# Fitting a nanobody to a Deinococcus HAD family hydrolase

A site that mixes charged and nonpolar side chains poses a chemical dilemma. Burying nonpolar surface is favorable, but stripping water from a neighboring charge is costly unless a partner replaces it. A nanobody faces this problem on the target here, a HAD family hydrolase from Deinococcus.

Target sequence: MDPEPLSRPLLVLDLDEALWLGQEDPGAPAGVRFRLRPHLGTFLERALQSYDLAVWTAATEDWMMAGLAAINEATGIDVASRAFFLWHRTRCTPTRNEWGELEWHKPARKFKARWIQRRYPQGRILVIDDRASNYATGYGHLVKVSEWQGDPQDEELLLLAEYLTLIAGVPNFRCLEKRGWRSQVKARL

Starting nanobody: QVQLVESGGGLVQAGGSLRLSCAASGSISSNYNMGWYRQAPGKQRELVATITFLGKLKYADSVKGRFTISRDNAKNTVYLQMNSLKPEDTAVYYCRHSVFSKYDTTDYWGQGTQVTVSS

Folding the sequences together gives this model.
């Protein structure tokens, strides 16, 4: 028999400016508009082939759930029911940066909880975020994506889907150099 | 600031019905969630029913099929229709209003209205 297969890794998704651009809009039918990043449906379909999903956002639970509902409506993919956990602002640590501004950090030590480690070794947890400072104490988990500002020609999620497929079998994601991931994908066109 | 005023509580015999109302006033955003919670003597406050700004409903298992939450957005009022009441439903019922916002977690609570169900 071949070597024991690796367990499915966990992909922890950021939301705002990573997967969507959300804004309050009194003129919209629901009073809010969630614009989805291009190729989001394809990205999620491909990620689910190799990864279990989770969510960690610095936003409120209600904002998270509304946006995940918008994803489900548009793509048929119910991230909220599939996710291993749905973490939001209450799991973040408020921290002041060097300018005194409040930031909401995502301390990766919370992945060490026993109920997570039972399923997902630390080296098999990957996080997607547009802000590296969110994972200042867990940078080795991070694949940093560009902050989406609404460009309808954005291709980031297609490139990311390719990268996640390529690395899904790596035993320890924290040992990978991931800062140049886009160039690696584009070079393989 | 949001103020919440509950009404419609009272004494009712088991099997009876009551309709609670909660009127919100003050600085009310266009998007908000409303809910009903209850607290019996010596117990923790527990969820009864919620309605989100998108109209999605959630009920405690103990009240499913007997209670119905609804909302009149024009009046900023939420209702709880309580049918087939049981002595176990006896509690102070509180209205909760939460602002739908990316970062604001402010909750508002009413003063409560007593519901007493006699056997």
């Amino acid at each position: 028999m071949d070597p024991e297969p690796l367990s499915r890794p966990l992909l922890v998704l950021d939301l705002d400016e990573a997967l969507w651009l959300g804004q309050e809009d009194p003129g919209a039918p629901a009073g809010v508009r969630f614009r989805l990043r291009p190729h989001l449906g394809t990205f999620l379909e491909r990620a689910l082939q190799s990864y279990d999903l989770a969510v960690w956002t610095a936003a409120t639970e209600d904002w998270m759930m509304a946006g995940l509902a918008a994803i489900n409506e548009a793509t048929g993919i119910d991230v909220a029911s599939r996710a291993f956990f749905l973490w939001h602002r209450t799991r973040c640590t408020p921290t002041r940066n060097e300018w005194g501004e409040l930031e909401w950090h995502k301390p990766a030590r919370k992945f060490k909880a026993r109920w997570i480690q039972r399923r997902y070794p630390q080296g098999r947890i990957l996080v997607i975020d547009d802000r590296a400072s969110n994972y200042a104490t867990g940078y080795g988990h991070l694949v940093k994506v560009s902050e989406w500002q609404g460009d309808p020609q954005d291709e980031e999620l297609l490139l990311l889907a390719e990268y996640l497929t390529l690395i899904a079998g790596v035993p320890n994601f924290r040992c990978l150099e991931k800062r140049g991931w886009r160039s690696q994908v584009k070079a393989r066109l | 600031q949001v103020q919440l005023v509950e009404s419609g509580g009272g004494l009712v015999q088991a099997g009876g019905s009551l309709r609670l109302s909660c009127a919100a006033s003050g600085s009310i955003s266009s998007n908000y969630n409303m809910g009903w919670y209850r607290q019996a003597p010596g117990k923790q406050r527990e969820l009864v029913a919620t309605i989100t700004f998108l109209g999605k409903l959630k009920y405690a298992d103990s009240v499913k099929g007997r209670f119905t939450i609804s909302r009149d957005n024009a009046k900023n009022t939420v209702y709880l229709q309580m049918n087939s009441l049981k002595p176990e439903d006896t509690a102070v019922y509180y209205c909760r209003h939460s602002v739908f916002s990316k970062y604001d977690t402010t909750d508002y609570w009413g003063q409560g209205t007593q519901v007493t169900v006699s056997s």

None of these binders has been made or tested; all structures and outcomes are computed. Numbering runs sequentially along each chain, without an antibody scheme. Each trial mutates the incumbent, the best nanobody so far, mainly in its binding loops, CDR1 to CDR3.

## CDR3 and its neighboring loops

Q: The starting binder has no reliably modelled position on the target, so its contacts are unknown. If N33K/K102L were made, moving a positive charge from CDR3 to CDR1, would binding suffer?

A: Yes, predicted binding suffers. The variant cannot be placed reliably either, so no contact explains the loss.

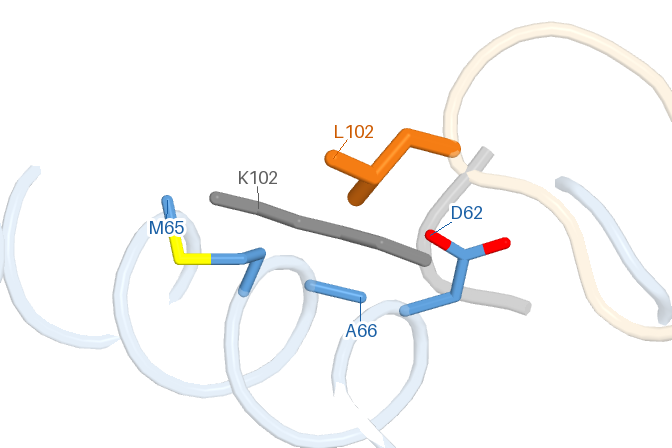
K102L near target D62, M65 and A66, with the old binder laid onto the new pose (old side chain gray, new orange, target residues blue). Each close-up shows one of several predicted models, with close polar atoms joined by dashes; only those that persist from model to model count as bonds in the text.

Q: S101F/K102N adds an aromatic ring to CDR3 and removes a charge. Should it be avoided?

A: Yes, computed binding drops. The placement remains uncertain, and so does the cause.

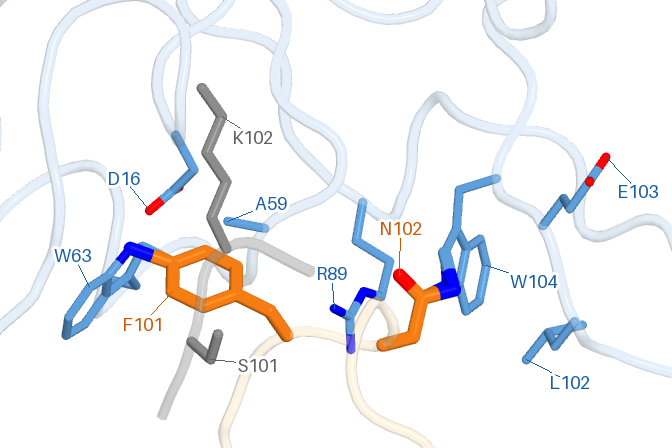
S101F/K102N near target D16, W63 and R89, with the old binder overlaid.

Q: Consider F100Y/T105D, which gives CDR3 a phenol and an acid. Does it raise, lower or preserve binding?

A: It lowers predicted binding, with no dependable structure to show why.

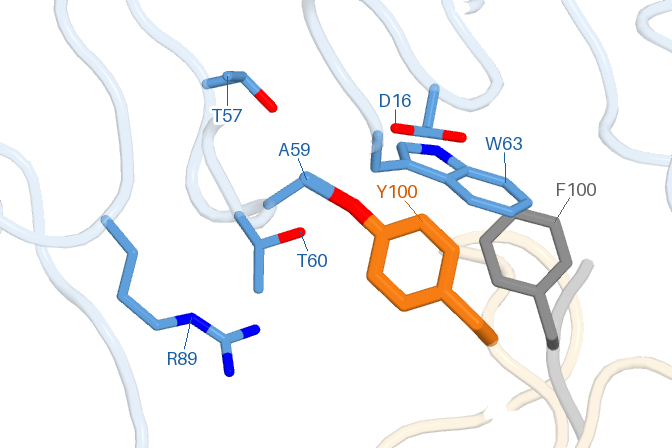
F100Y near target T60, W63 and R89, with the old binder overlaid.

Q: What happens with N33E/F53H/Y103R, which makes all three loops more polar?

A: Modelled binding gets weaker, and the binder still finds no definite position.

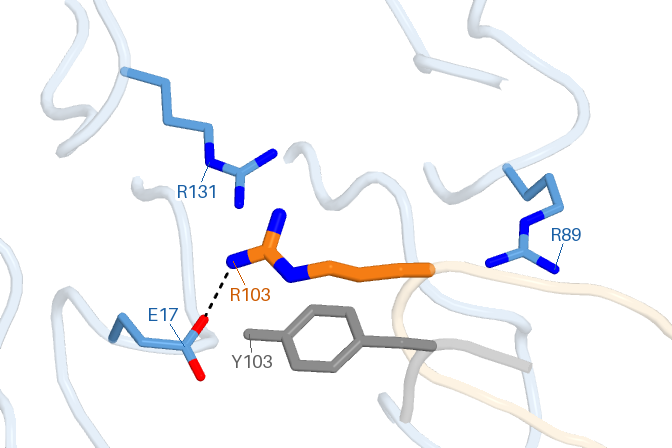
Y103R near target E17, R89 and R131, with the old binder overlaid.

Q: If K102N/Y103W/T105D were made, leaving CDR3 more negative and enlarging a ring, would binding suffer?

A: Yes, it is expected to. There are again no trustworthy contacts to interpret.

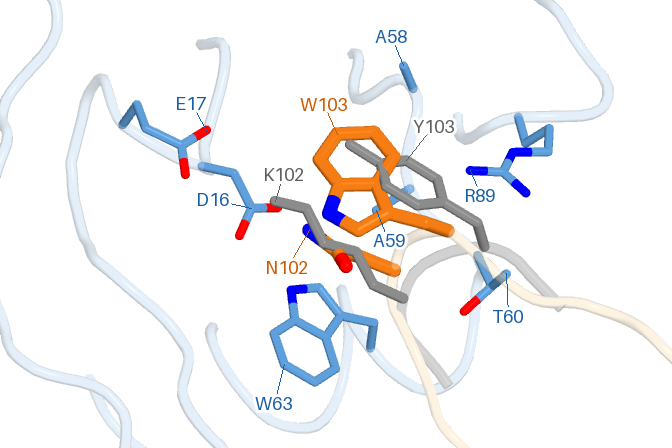
K102N/Y103W near target D16, E17 and W63.

Q: Should Y103D/T105V, which puts an acid and a small nonpolar group into CDR3, be avoided?

A: Yes, predicted binding falls, and the complex stays ill defined.

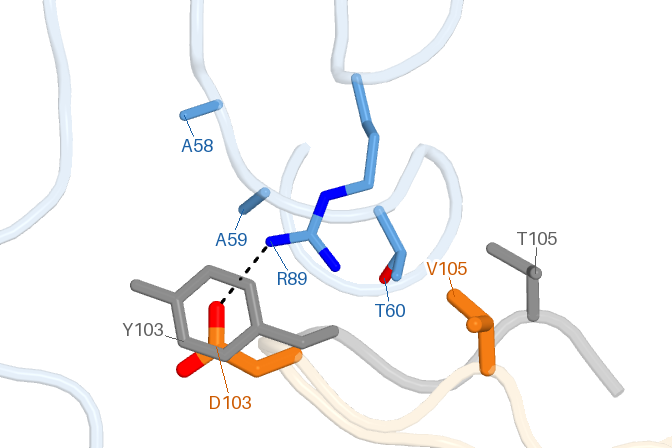
Y103D/T105V near target T60 and R89.

Q: Consider S101D/Y103H, an acid and a smaller ring in CDR3. Does it raise, lower or preserve binding?

A: It lowers computed binding, for reasons the uncertain structure cannot supply. The starting design remains the incumbent.

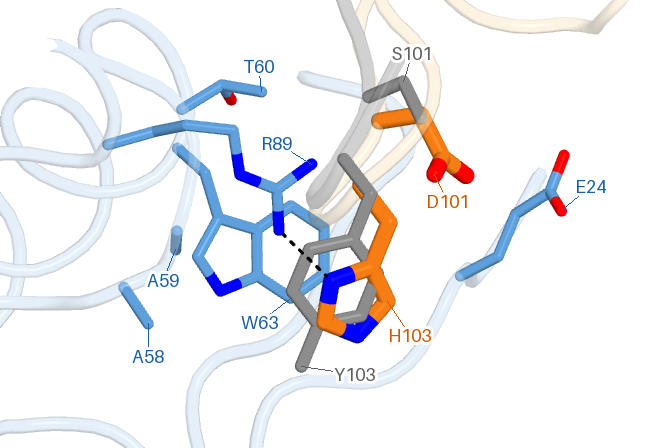
S101D/Y103H near target T60, W63 and R89.

Q: What happens if we go with S98K/K102R/T105S, which makes CDR3 more positive and trims a methyl group?

A: Predicted binding improves, and this variant becomes the incumbent. It now has a defined position. Binder K98 forms a salt bridge with target D62, and binder S105 rests against target T60. Binder R102 pairs with target D16 and E17, lies against D16 and W63, and shares a backbone-to-backbone hydrogen bond with T60.

Charge complementarity is the likely reason, since arginine's broad guanidinium group can engage adjacent acids more readily than lysine's amine. No single mutation can be given the credit, however.

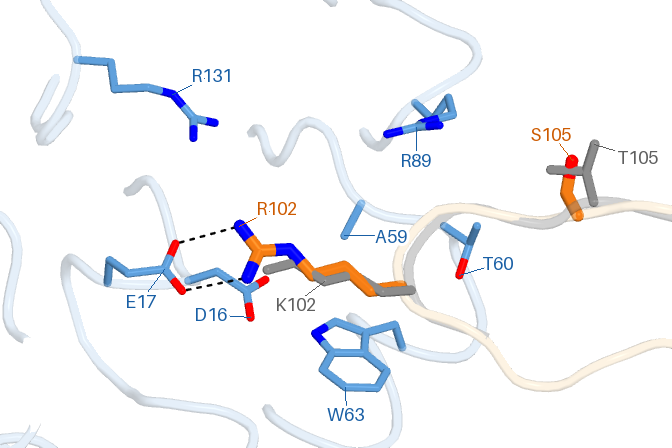
K102R/T105S near target D16, E17, T60 and W63.

## The target's A30 loop and the surface around T60

Q: Binder N31 in CDR1 grazes target A30, G31 and V32. Binder L54 in CDR2 touches target A30, and binder R102 bridges target D16 and E17. If N31D/L54R/R102L were made, would binding suffer?

A: Yes, predicted binding suffers badly, and the incumbent stays. The binder loses its defined position. Leucine cannot replace arginine's salt bridges, which plausibly matters, though the new charges beside nonpolar target residues may also hurt.

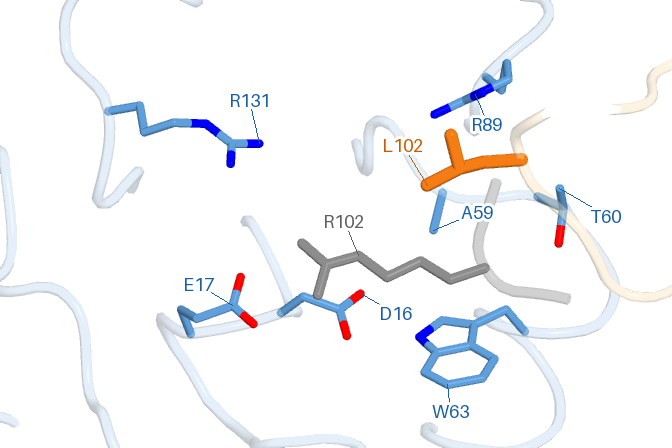
R102L near target D16, E17 and W63, with the variant laid onto the earlier pose.

Q: Binder M34 in CDR1 makes no lasting target contact, while binder L54 reaches only target A30. Should M34L/L54F be avoided?

A: No, it boosts computed binding, and both mutations are kept. Binder F54 covers target A30, F34 and A66, although the backbone of binder Y103 loses a hydrogen bond to target R89. The larger ring probably fills this nonpolar patch better. Binder L34 stays off the interface but could contribute indirectly.

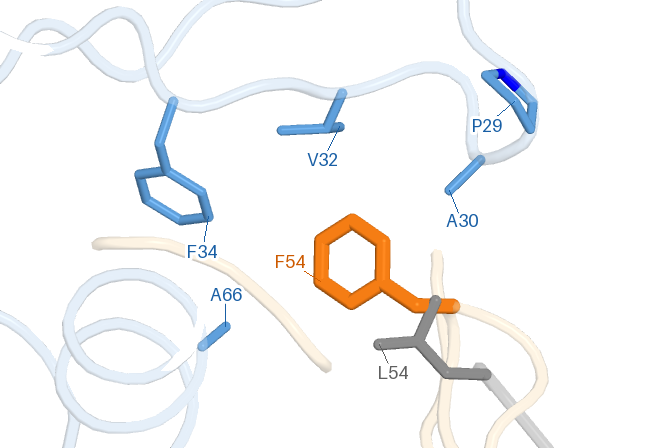
L54F near target A30, F34 and A66.

Q: In CDR3, the backbone of S101 hydrogen-bonds to target T60, and binder Y103 leans on target R89. Consider S101L/Y103L. Does it raise, lower or preserve binding?

A: It lowers predicted binding sharply and is discarded. No reliable placement survives. Leucine could in principle keep a backbone hydrogen bond, so its bulk at 101 may instead distort the loop. Leucine at 103 could share the blame.

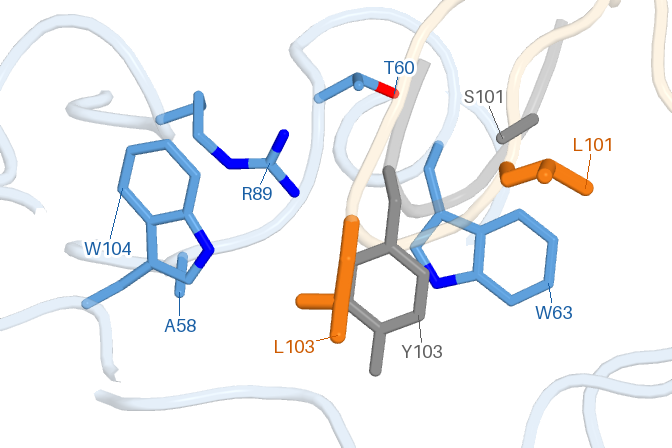
S101L/Y103L near target T60, W63 and R89.

Q: Binder N33 hydrogen-bonds to target D62, binder F53 covers target A30 and V32, and binder Y103 meets target R89. What happens with N33T/F53L/Y103G?

A: Modelled binding gets weaker, so the incumbent stands. The binder docks differently: its L53 meets target L21 and Q149, its T33 has no steady partner, and its G103 only brushes target T60 and W63. Losing the hydrogen bond and loosening CDR3 with glycine may together undermine the earlier arrangement.

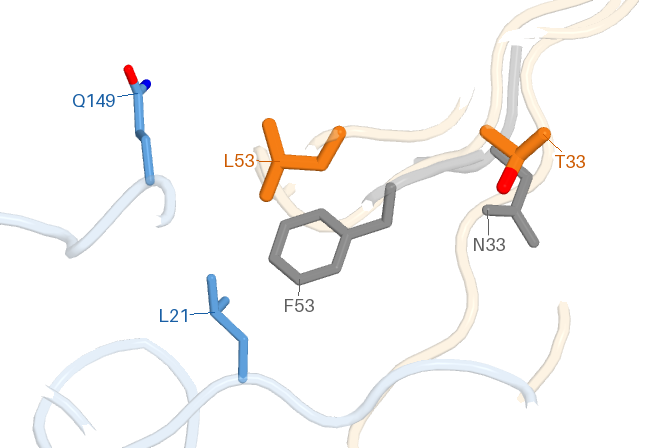
N33T/F53L with target L21 and Q149, the old binder laid onto the new pose.

Q: Binder F53 still lies on target A30 and V32, and binder Y103 on target R89. If F53S/Y103T replaced both rings with small polar groups, would binding suffer?

A: No, predicted binding holds about steady, and the incumbent is retained. Binder S53 touches target A30 and hydrogen-bonds to its backbone, while binder T103 still meets target R89. Binder F54 gains target M65 and A69, but binder S105 loses target T60. The gains seem to offset the losses, suggesting that neither ring is essential.

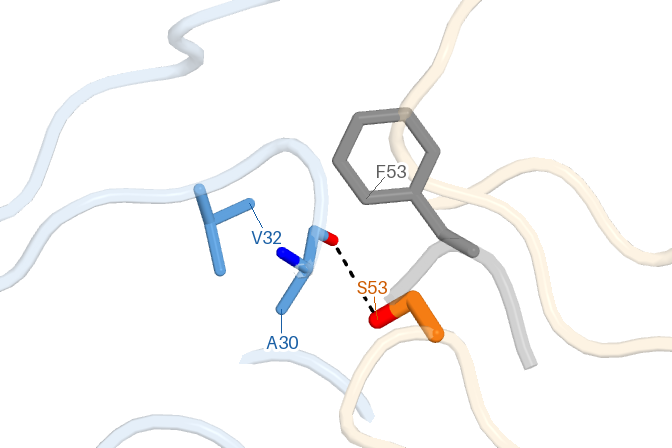
F53S near target A30 and V32.

Q: Binder F54 covers target A30, F34 and A66. Binder K98 pairs with target D62, and binder R102 with target D16 and E17. Should F54N/K98S/R102K be avoided?

A: Yes, computed binding drops steeply, and the variant is rejected. Its position becomes uncertain. Positions 98 and 102 revert to their starting residues while 54 turns polar, so both charge pairing and nonpolar burial probably suffer. Their shares cannot be separated.

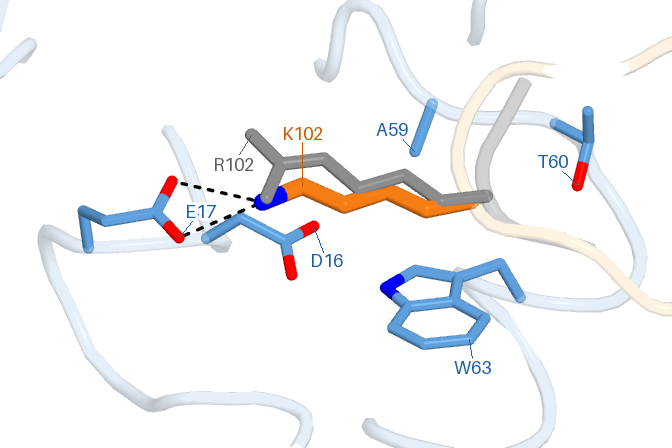
R102K near target D16, E17 and W63.

## The loop flanks and the CDR3 tip

Q: Binder I28 and S30 in CDR1 and T52 in CDR2 have no persistent target contacts. Consider I28T/S30N/T52N. Does it raise, lower or preserve binding?

A: It raises predicted binding, and all three mutations carry forward. The new residues have no steady contacts either, so the interface does not explain the gain. An effect on loop shape is possible.

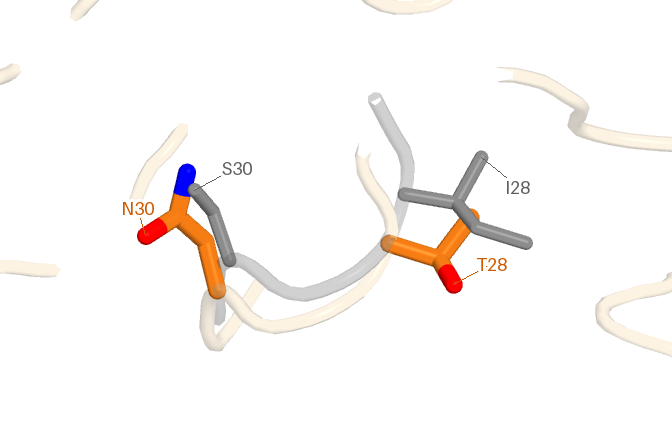
I28T/S30N, with no target residue close enough to draw.

Q: Binder S101 holds target T60 through a backbone hydrogen bond, and binder Y103 rests on target R89. What happens if we go with S101L/Y103Q?

A: Modelled binding gets much weaker, and the incumbent stays. The complex again loses definition. Both variants containing S101L fare badly, whereas one with threonine at 103 is tolerated. That casts suspicion on leucine at 101, although it is never tested alone.

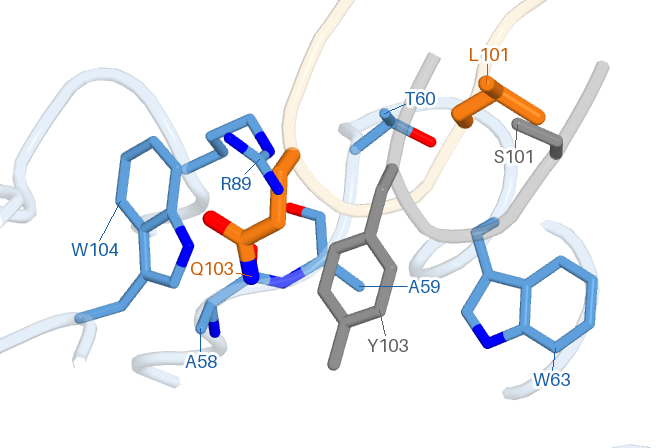
S101L/Y103Q near target T60, W63 and R89, with the variant laid onto the earlier pose.

Q: Neither binder K56 in CDR2 nor D107 in CDR3 steadily touches the target. If K56P/D107E were made, would binding suffer?

A: No, predicted binding improves greatly, and the variant becomes the incumbent. Neither new residue makes a lasting contact, but binder N31 now settles against target A30, binder F53 against target P29, and binder F54 against target V32. Proline restricts the backbone and may hold CDR2 in a better-fitting shape, though a contribution from D107E cannot be excluded.

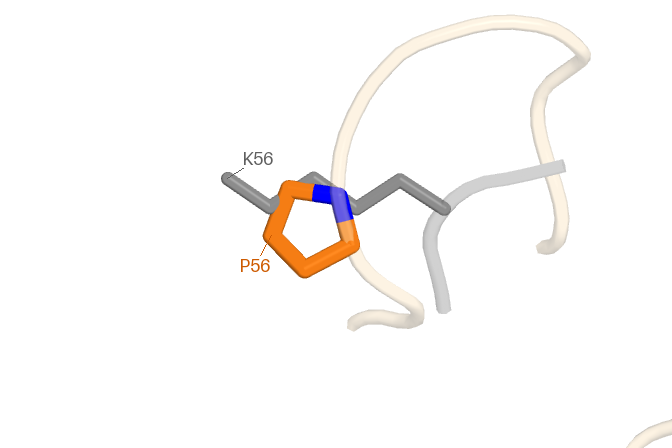
K56P, with the old binder overlaid and no target residue close enough to draw.

## The whole interface

The best design carries I28T/S30N/M34L/T52N/L54F/K56P/S98K/K102R/T105S/D107E. It is predicted to bind far better than the start, with a confidently modelled interface.

Its sequence: QVQLVESGGGLVQAGGSLRLSCAASGSTSNNYNLGWYRQAPGKQRELVATINFFGPLKYADSVKGRFTISRDNAKNTVYLQMNSLKPEDTAVYYCRHKVFSRYDSTEYWGQGTQVTVSS

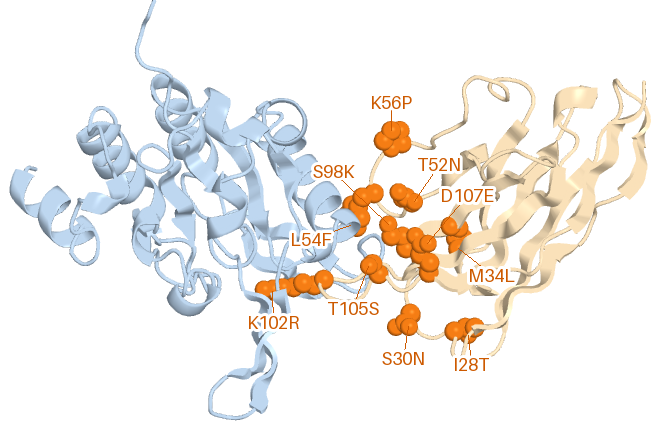
The final complex, with the target pale blue, the binder pale orange and side chains that differ from the start as orange spheres.

The predictions favor positive CDR3 side chains facing the target's acids: lysine at 98 for target D62, and arginine at 102 for target D16 and E17. Binder N33 adds a hydrogen bond to target D62, while small serines at binder 101 and 105 sit by target T60.

They also favor aromatic cover for the nonpolar surface. Binder F54 lies on target P29, V32, F34 and A66, and binder F100 on target A30, D62, W63 and A66. Binder N31 and F53 meet the target's A30 loop, and binder Y103 meets target R89, though 53 and 103 tolerate a joint change to serine and threonine. Residues outside the contact surface, possibly including proline at 56, appear to support the fit.

The predictions argue against combinations that strip away the binder's salt bridges, make position 54 polar or charged, or put leucine at 101. Each warning rests on mutations made in groups.